# Designing a nanobody against TsaE

The target is TsaE from Bacteroidota, a protein that helps make the tRNA modification threonylcarbamoyladenosine. The site is a largely helical patch and its neighboring loops, where acidic side chains lie among hydrophobic ones.

Target sequence: MQIQEFHCPSLSELSETARQVLAYGKERTVWLFEGEMGAGKTTFIKALCGVLGVSQTVQSPTFALVNEYATQAGETVYHFDFYRIKSEIEALDLGVEEYFDSGAYCFVEWPSLIPNLWPPDALLVSIIPNPDDSRTIRVQS

Starting nanobody: EVQLVESGGGLVQAGESLRLSCAASGSTGRISTSGWYRQPPGKQREGVAAISRSGRILYAESVKGRFAISKANAKNTVYLQMNSLRPEDTAVYYCKVAINYVQYWGQGTQVTVSS

Backbone model:
Amino acid sequence: MQIQEFHCPSLSELSETARQVLAYGKERTVWLFEGEMGAGKTTFIKALCGVLGVSQTVQSPTFALVNEYATQAGETVYHFDFYRIKSEIEALDLGVEEYFDSGAYCFVEWPSLIPNLWPPDALLVSIIPNPDDSRTIRVQS
Amino acid sequence: EVQLVESGGGLVQAGESLRLSCAASGSTGRISTSGWYRQPPGKQREGVAAISRSGRILYAESVKGRFAISKANAKNTVYLQMNSLRPEDTAVYYCKVAINYVQYWGQGTQVTVSS
């Protein structure tokens, strides 16, 4: 287990922080985002998508469970949000294994709701608010 | 056009078994994932079982050990074997399948278990 932390002082540093985190974690395609409601998970995922060249609007796929984006290079990015999931059966039935095995980036919000479906080589990305409104991004591989 | 045909529902006594089937037609694609859901009277629809392309299976705790999901890929058909049925298993049962990342729902089949 390897742990790396990144400090994001403000929203103005978000793109640079996302670039650093992506460079660190680029060998892994499934990223599991942890953090309390309002910690900035979706905001950080939007920044990562921007670094990857996604020009589409990035927002949480609340009822659909998954959104698909394309990068400028034609690569696919999947963005999951399991906040409203009723059971892991729904995630398995959605075909989450096929998405995780696709080779595309899969950015997953609320992964603790699908604990039996995590790939063994996923990155765990924790977004931790600090008292001064900065963020610590903790990446565990 | 993909169509799902559900069958196998009906009225049975507690302790008996039923086998539901759900056949997909009108597609050249193979079922990748599938599941069974049920809606008991006056309640929200709930997941019962799912089977993935890789064969991973999940069950709702209330049916574990009594129900078995399976699939026949050559027939594009998903099954739910329901053993040791109880009155609380009474519901409309729906299949849900994915073909080429598009999800389809069946029309529903009634299962009624009398005591």
């Amino acid at each position: 287990m390897q742990i790396q932390e990144f400090h994001c002082p403000s929203l103005s540093e978000l793109s640079e922080t996302a670039r650093q985190v992506l460079a660190y974690g680029k060998e892994r395609t499934v990223w599991l985002f942890e953090g309390e409601m309002g910690a900035g998970k979706t905001t950080f995922i939007k920044a990562l998508c921007g670094v990857l060249g996604v020009s589409q609007t990035v927002q949480s796929p609340t009822f659909a469970l998954v959104n698909e984006y394309a990068t400028q290079a034609g690569e696919t990015v999947y963005h999951f949000d399991f906040y409203r999931i009723k059971s892991e059966i729904e995630a398995l039935d959605l075909g989450v294994e096929e998405y995780f095995d696709s080779g595309a980036y899969c950015f997953v919000e609320w992964p603790s709701l699908i604990p039996n479906l995590w790939p063994p080589d996923a990155l765990l990305v924790s977004i931790i608010p600090n008292p001064d409104d900065s963020r610590t991004i903790r990446v565990q591989s | 056009e993909v169509q799902l045909v559900e069958s196998g529902g009906g009225l049975v006594q507690a302790g008996e078994s039923l086998r539901l089937s759900c056949a997909a037609s009108g597609s050249t694609g193979r079922i990748s994932t599938s599941g069974w859901y049920r809606q008991p009277p006056g309640k929200q629809r709930e997941g019962v079982a799912a089977i993935s392309r890789s064969g991973r299976i999940l069950y709702a705790e209330s049916v574990k050990g009594r129900f078995a999901i399976s699939k026949a890929n050559a027939k594009n058909t998903v099954y739910l074997q329901m053993n040791s049925l109880r009155p609380e298993d009474t519901a409309v049962y729906y299949c849900k399948v994915a073909i080429n990342y598009v999800q389809y729902w069946g029309q529903g089949t009634q299962v009624t278990v009398s005591s």

Every structure and binding effect described here is computed rather than measured. Numbering runs sequentially along each chain, not by an antibody scheme. Each design makes swaps in the best nanobody so far, the incumbent, and is compared with it. The starting nanobody has no reliably modelled position on the target.

## 1. What is the predicted binding outcome of S to W at position 32 with R to V at position 53?

No meaningful shift. CDR1 gains a large aromatic ring and CDR2 loses a positive charge, but the nanobody's placement stays uncertain. Neither swap is kept.

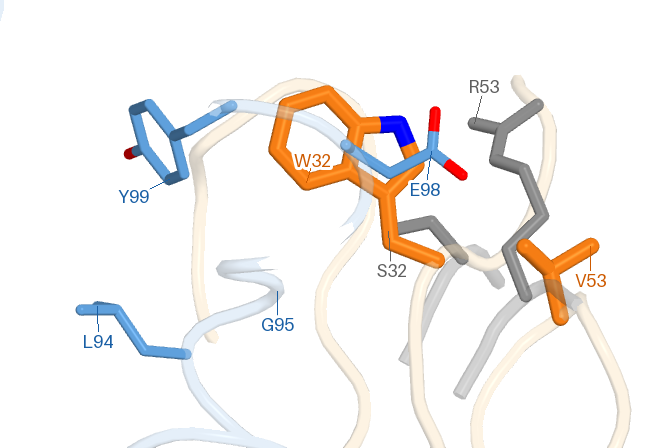
The swaps at 32 and 53 with target L94, G95, E98 and Y99; in close-ups, old side chains are gray, new ones orange and target residues blue. In every panel, a dashed line is a polar contact in that particular model; the description keeps to bonds found in a majority of the models.

## 2. Does Y to D at position 59 cost any predicted binding?

No, it holds. A short acid replaces an aromatic ring in CDR2, with no dependable contacts to compare before or after. The incumbent stays.

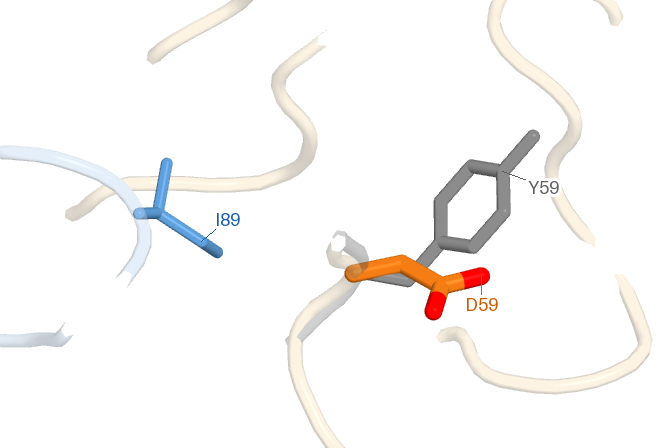
Y to D at position 59, with target I89.

## 3. Is the design with L to Y at position 58 predicted to bind more strongly?

No, it appears weaker and is dropped. Tyrosine is bulkier and more polar than this CDR2 leucine, but without a settled pose the cause is unclear.

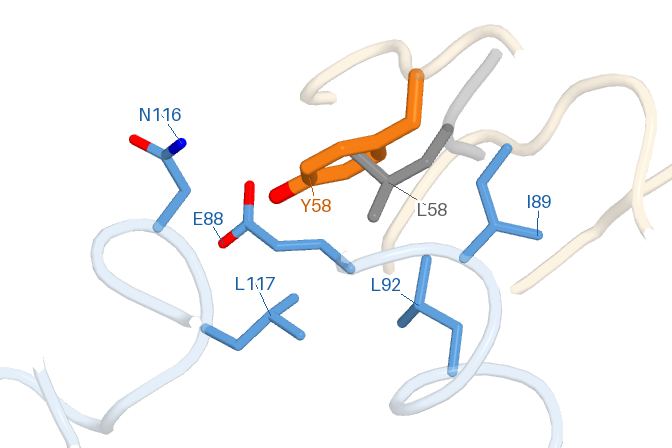
L to Y at position 58, with target E88, I89, L92, N116 and L117.

## 4. How does predicted binding respond to G to K at position 35 with A to N at position 50?

It falls, and the pair is discarded. Two small residues, in CDR1 and CDR2 respectively, become larger and polar. Crowding is possible, though no trustworthy pose shows it, and either swap could be responsible.

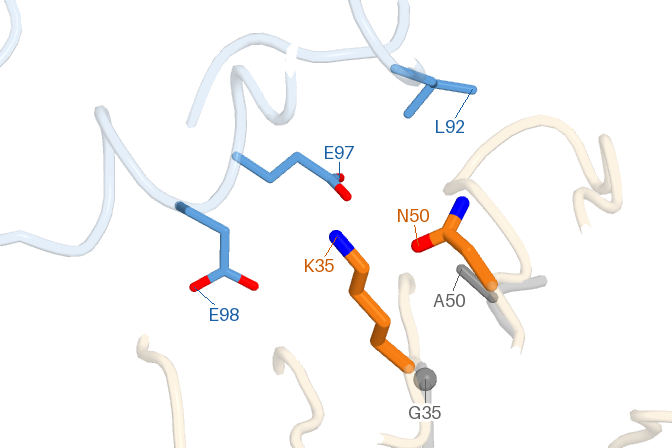
The swaps at 35 and 50 with target L92, E97 and E98, the old binder laid onto the new pose.

## 5. Is there a cost to S to L at position 34 with G to N at position 35?

Yes, predicted binding is lost, so the incumbent stands. Both swaps add bulk to CDR1, and the pose remains unresolved. Replacing G35 has now accompanied a decline twice, but never on its own.

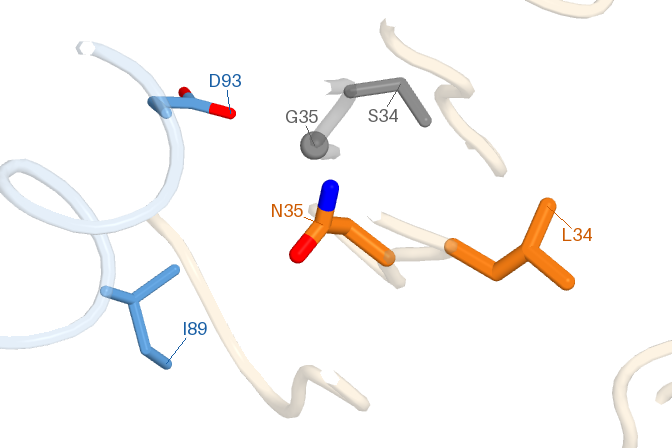
The swaps at 34 and 35, with target I89 and D93.

## 6. Should T to Q at position 33 give stronger binding in the model?

No, it appears comparable. A longer polar side chain in CDR1 leaves the nanobody's placement just as uncertain, and is not adopted.

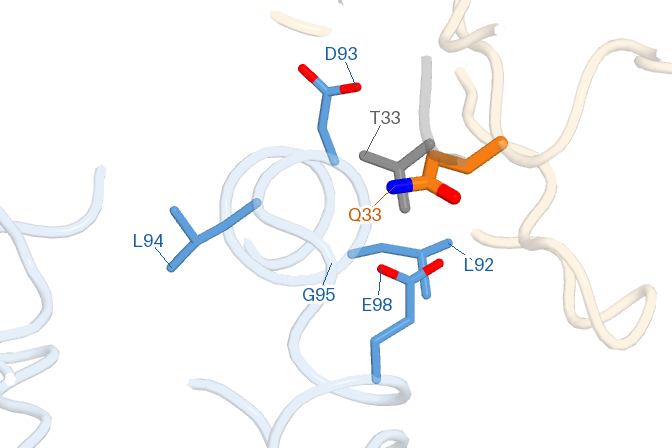
T to Q at position 33, with target L92, D93, L94, G95 and E98.

## 7. What does Y to H at position 59 do to predicted binding?

Very little, and the swap is set aside. Histidine, like aspartate earlier, yields no reliable pose, suggesting that this CDR2 position is not what limits the starting nanobody.

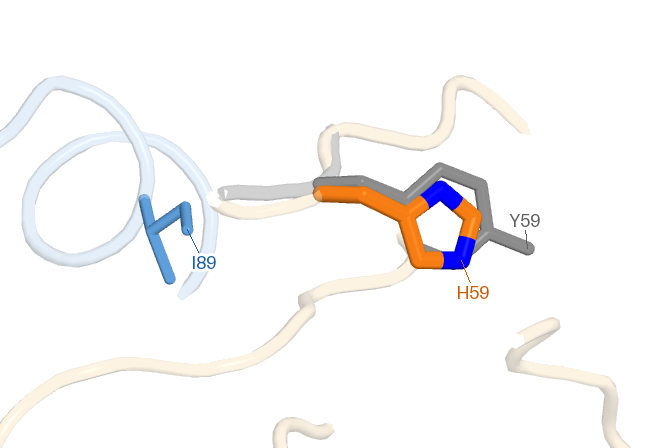
Y to H at position 59, with target I89.

## 8. Does S to Y at position 52 sacrifice any predicted binding?

Yes, it drops, and serine stays. A large ring may be hard to accommodate here in CDR2, although there are no dependable contacts to confirm that.

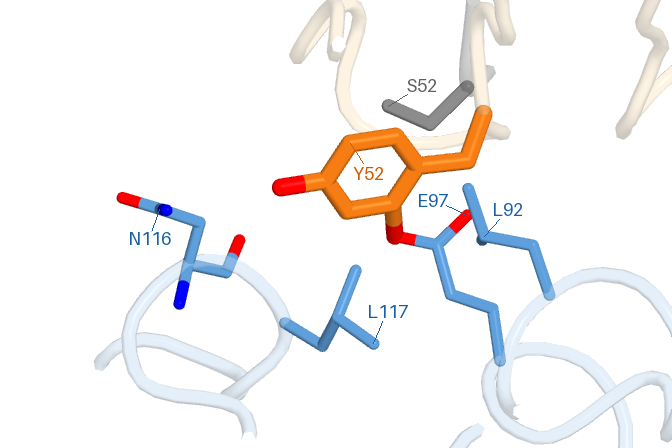
S to Y at position 52 with target L92, E97, N116 and L117, the old binder laid onto the new pose.

## 9. Is S to A at position 54 with Y to F at position 101 predicted to strengthen binding?

Yes, it appears stronger, and this design becomes the incumbent. Each swap removes a hydroxyl, and the nanobody now takes a credible pose. Its CDR3 residue F101 rests against target E98 and Y99, while A54 in CDR2 makes no consistent contact. A plain hydrophobic ring plausibly suits that surface, but the swaps come together, so neither can claim the gain.

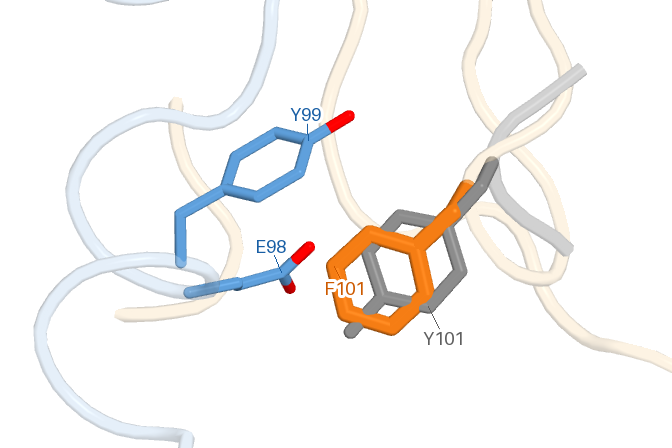
Y to F at position 101, with target E98 and Y99.

## 10. What is the modelled outcome of S to T at position 34 with R to K at position 56?

A reduction in binding, so both are rejected. In CDR1, S34 has a backbone hydrogen bond to target D93, which T34 only grazes. In CDR2, R56 lies against target L92, E97 and L117, forms a salt bridge with E97 and hydrogen-bonds to the backbone of N116. K56 keeps only that last bond.

Nearby contacts also rearrange, with the binder's T33 shifting toward target L92 and its A50 leaving D93. Arginine's broad, flat tip may provide packing that lysine cannot, though the paired swaps leave the cause open.

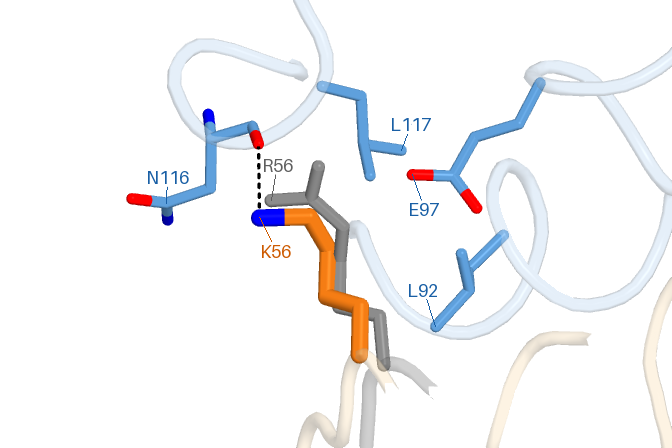
R to K at position 56, with target L92, E97, N116 and L117.

## 11. Does T to A at position 33 cost anything in predicted binding?

No, it brings a large gain and a new incumbent. In CDR1, T33 hydrogen-bonds to the backbone of target D93 and packs against D93 and G95. A33 keeps only the packing on D93, while target E98 gains contact with the binder's S32 and loses packing from its R53.

The contacts alone do not explain so large a gain. A smaller side chain may let the loop settle more comfortably, which is compatible with glutamine offering no benefit earlier.

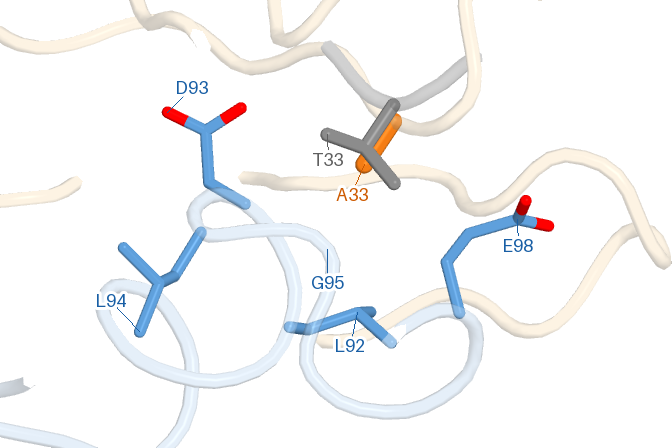
T to A at position 33, with target L92, D93, L94, G95 and E98.

## 12. Is the design with A to N at position 50 alone expected to bind more strongly?

No, it appears far weaker and is discarded. The binder's A50 nestles against target I89, L92 and D93, and with asparagine the model no longer finds a reliable pose. A larger polar group probably fits poorly into this close, partly hydrophobic contact. That could also have contributed to the decline in design 4.

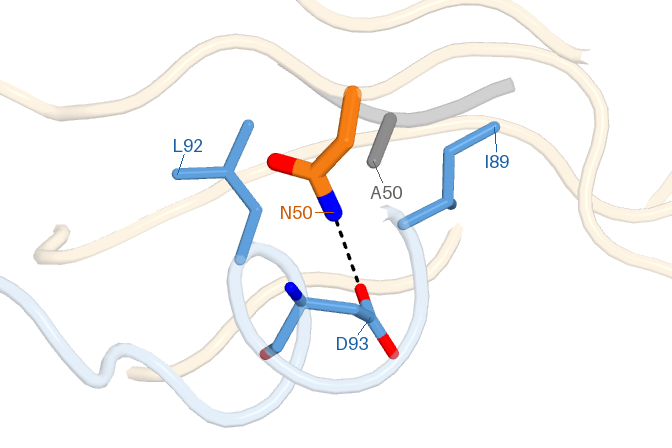
A to N at position 50, with target I89, L92 and D93.

## 13. What follows for binding from S to T at position 34 with A to G at position 98?

A predicted reduction, and the incumbent remains. S34 now only brushes target D93, whereas T34 makes a backbone hydrogen bond to it. In CDR3, A98 lightly touches target D93 and L94, and G98 has no lasting contact. Elsewhere, binder R53 packs on target E98 as S32 leaves it, and binder R56 loses target L117.

Glycine may loosen CDR3, but threonine at 34 features in two weaker designs, so either swap could be at fault.

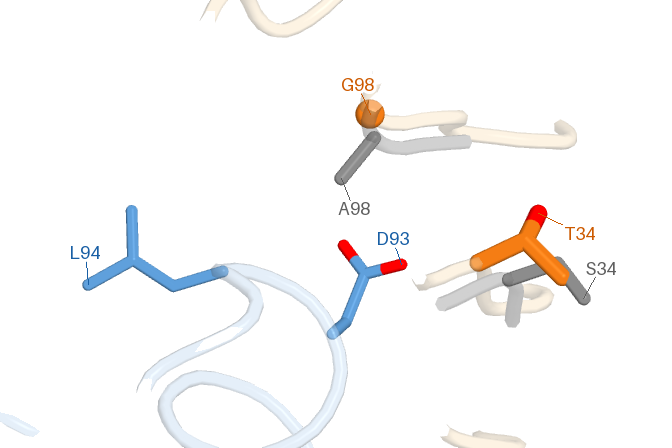
The swaps at 34 and 98, with target D93 and L94.

## 14. Does S to G at position 52 give up any predicted binding?

No, it gains, and becomes the incumbent. S52 packs on target L92 and hydrogen-bonds to E97, while glycine scarcely reaches either. Other binder residues pick up contacts: S32 hydrogen-bonds to target E98, R53 packs against it, and F101 makes a backbone hydrogen bond to target Y99. The binder's G35 loses its backbone bond to target D93.

Removing the side chain may let the surrounding loops seat better, in keeping with tyrosine's weaker showing here.

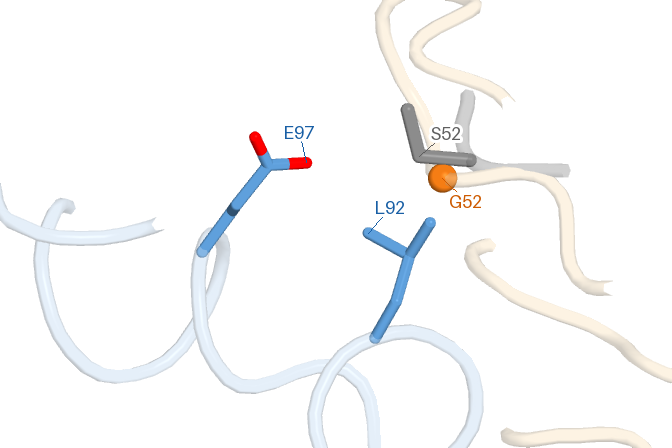
S to G at position 52, with target L92 and E97.

## 15. Is R to D at position 53 predicted to tighten binding?

No, it appears comparable, so arginine stays. In CDR2, R53 packs on target E98 and forms salt bridges with E98 and D101. D53 keeps the packing and adds a backbone hydrogen bond to E98, but puts two negative charges close together. Binder R56 gains packing on target E97, while F101 loses its bond to target Y99.

These changes may offset one another, or the salt bridges may simply contribute little.

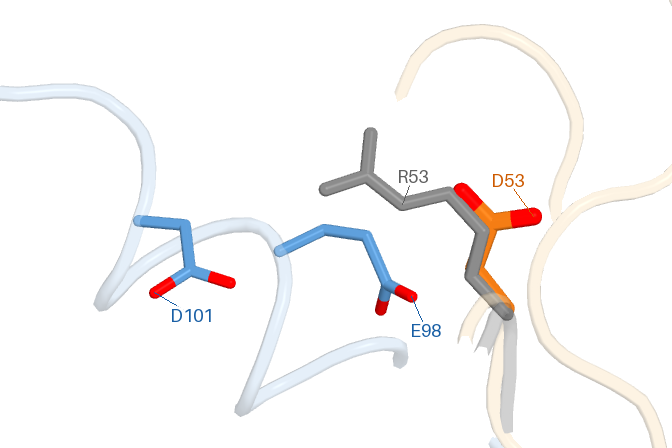
R to D at position 53, with target E98 and D101.

## Which design comes out on top?

Design 14 does, carrying T to A at position 33, S to G at position 52, S to A at position 54 and Y to F at position 101. It is predicted to bind far better than the start, with a confidently modelled interface.

Final nanobody: EVQLVESGGGLVQAGESLRLSCAASGSTGRISASGWYRQPPGKQREGVAAIGRAGRILYAESVKGRFAISKANAKNTVYLQMNSLRPEDTAVYYCKVAINFVQYWGQGTQVTVSS

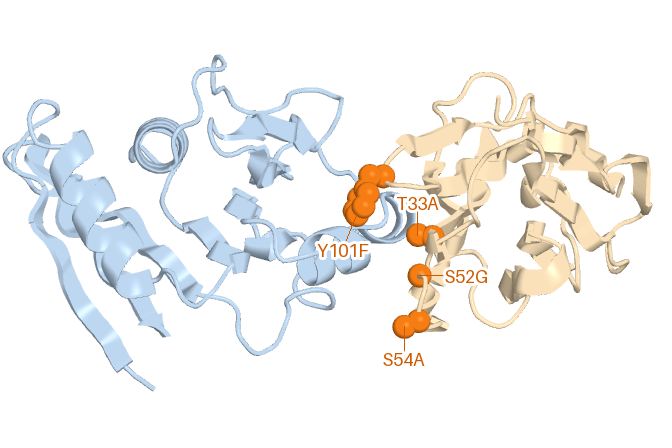
The final complex, with the target pale blue, the binder pale orange and side chains that differ from the start as orange spheres.

## What does this target want from a binder?

The predictions favor small side chains at binder positions 33, 50 and 52, where single swaps give the clearest evidence. A33 meets target D93, A50 fits against I89, L92 and D93, and glycine at 52 appears to leave useful room.

Larger binder residues supply packing and charge. L58 covers target E88, I89 and L92, and F101 lies on E98 and Y99. R56 pairs with target E97 while touching L92, N116 and L117. Binder K96 forms a salt bridge with target D93, and Y37 hydrogen-bonds to the same residue. Further hydrogen bonds link binder S32, Q44 and Q103 to target E98, K86 and L94 respectively. K96, Y37, Q44 and Q103 are never varied, so their importance is inferred from the model.

The predictions argue against asparagine at 50 and tyrosine at 52 or 58, and less directly against enlarging 34 or 35, lysine at 56 and glycine at 98. Despite the acidic site, they do not demand a positive charge at 53. Overall, they favor a close fit over additional polar contacts.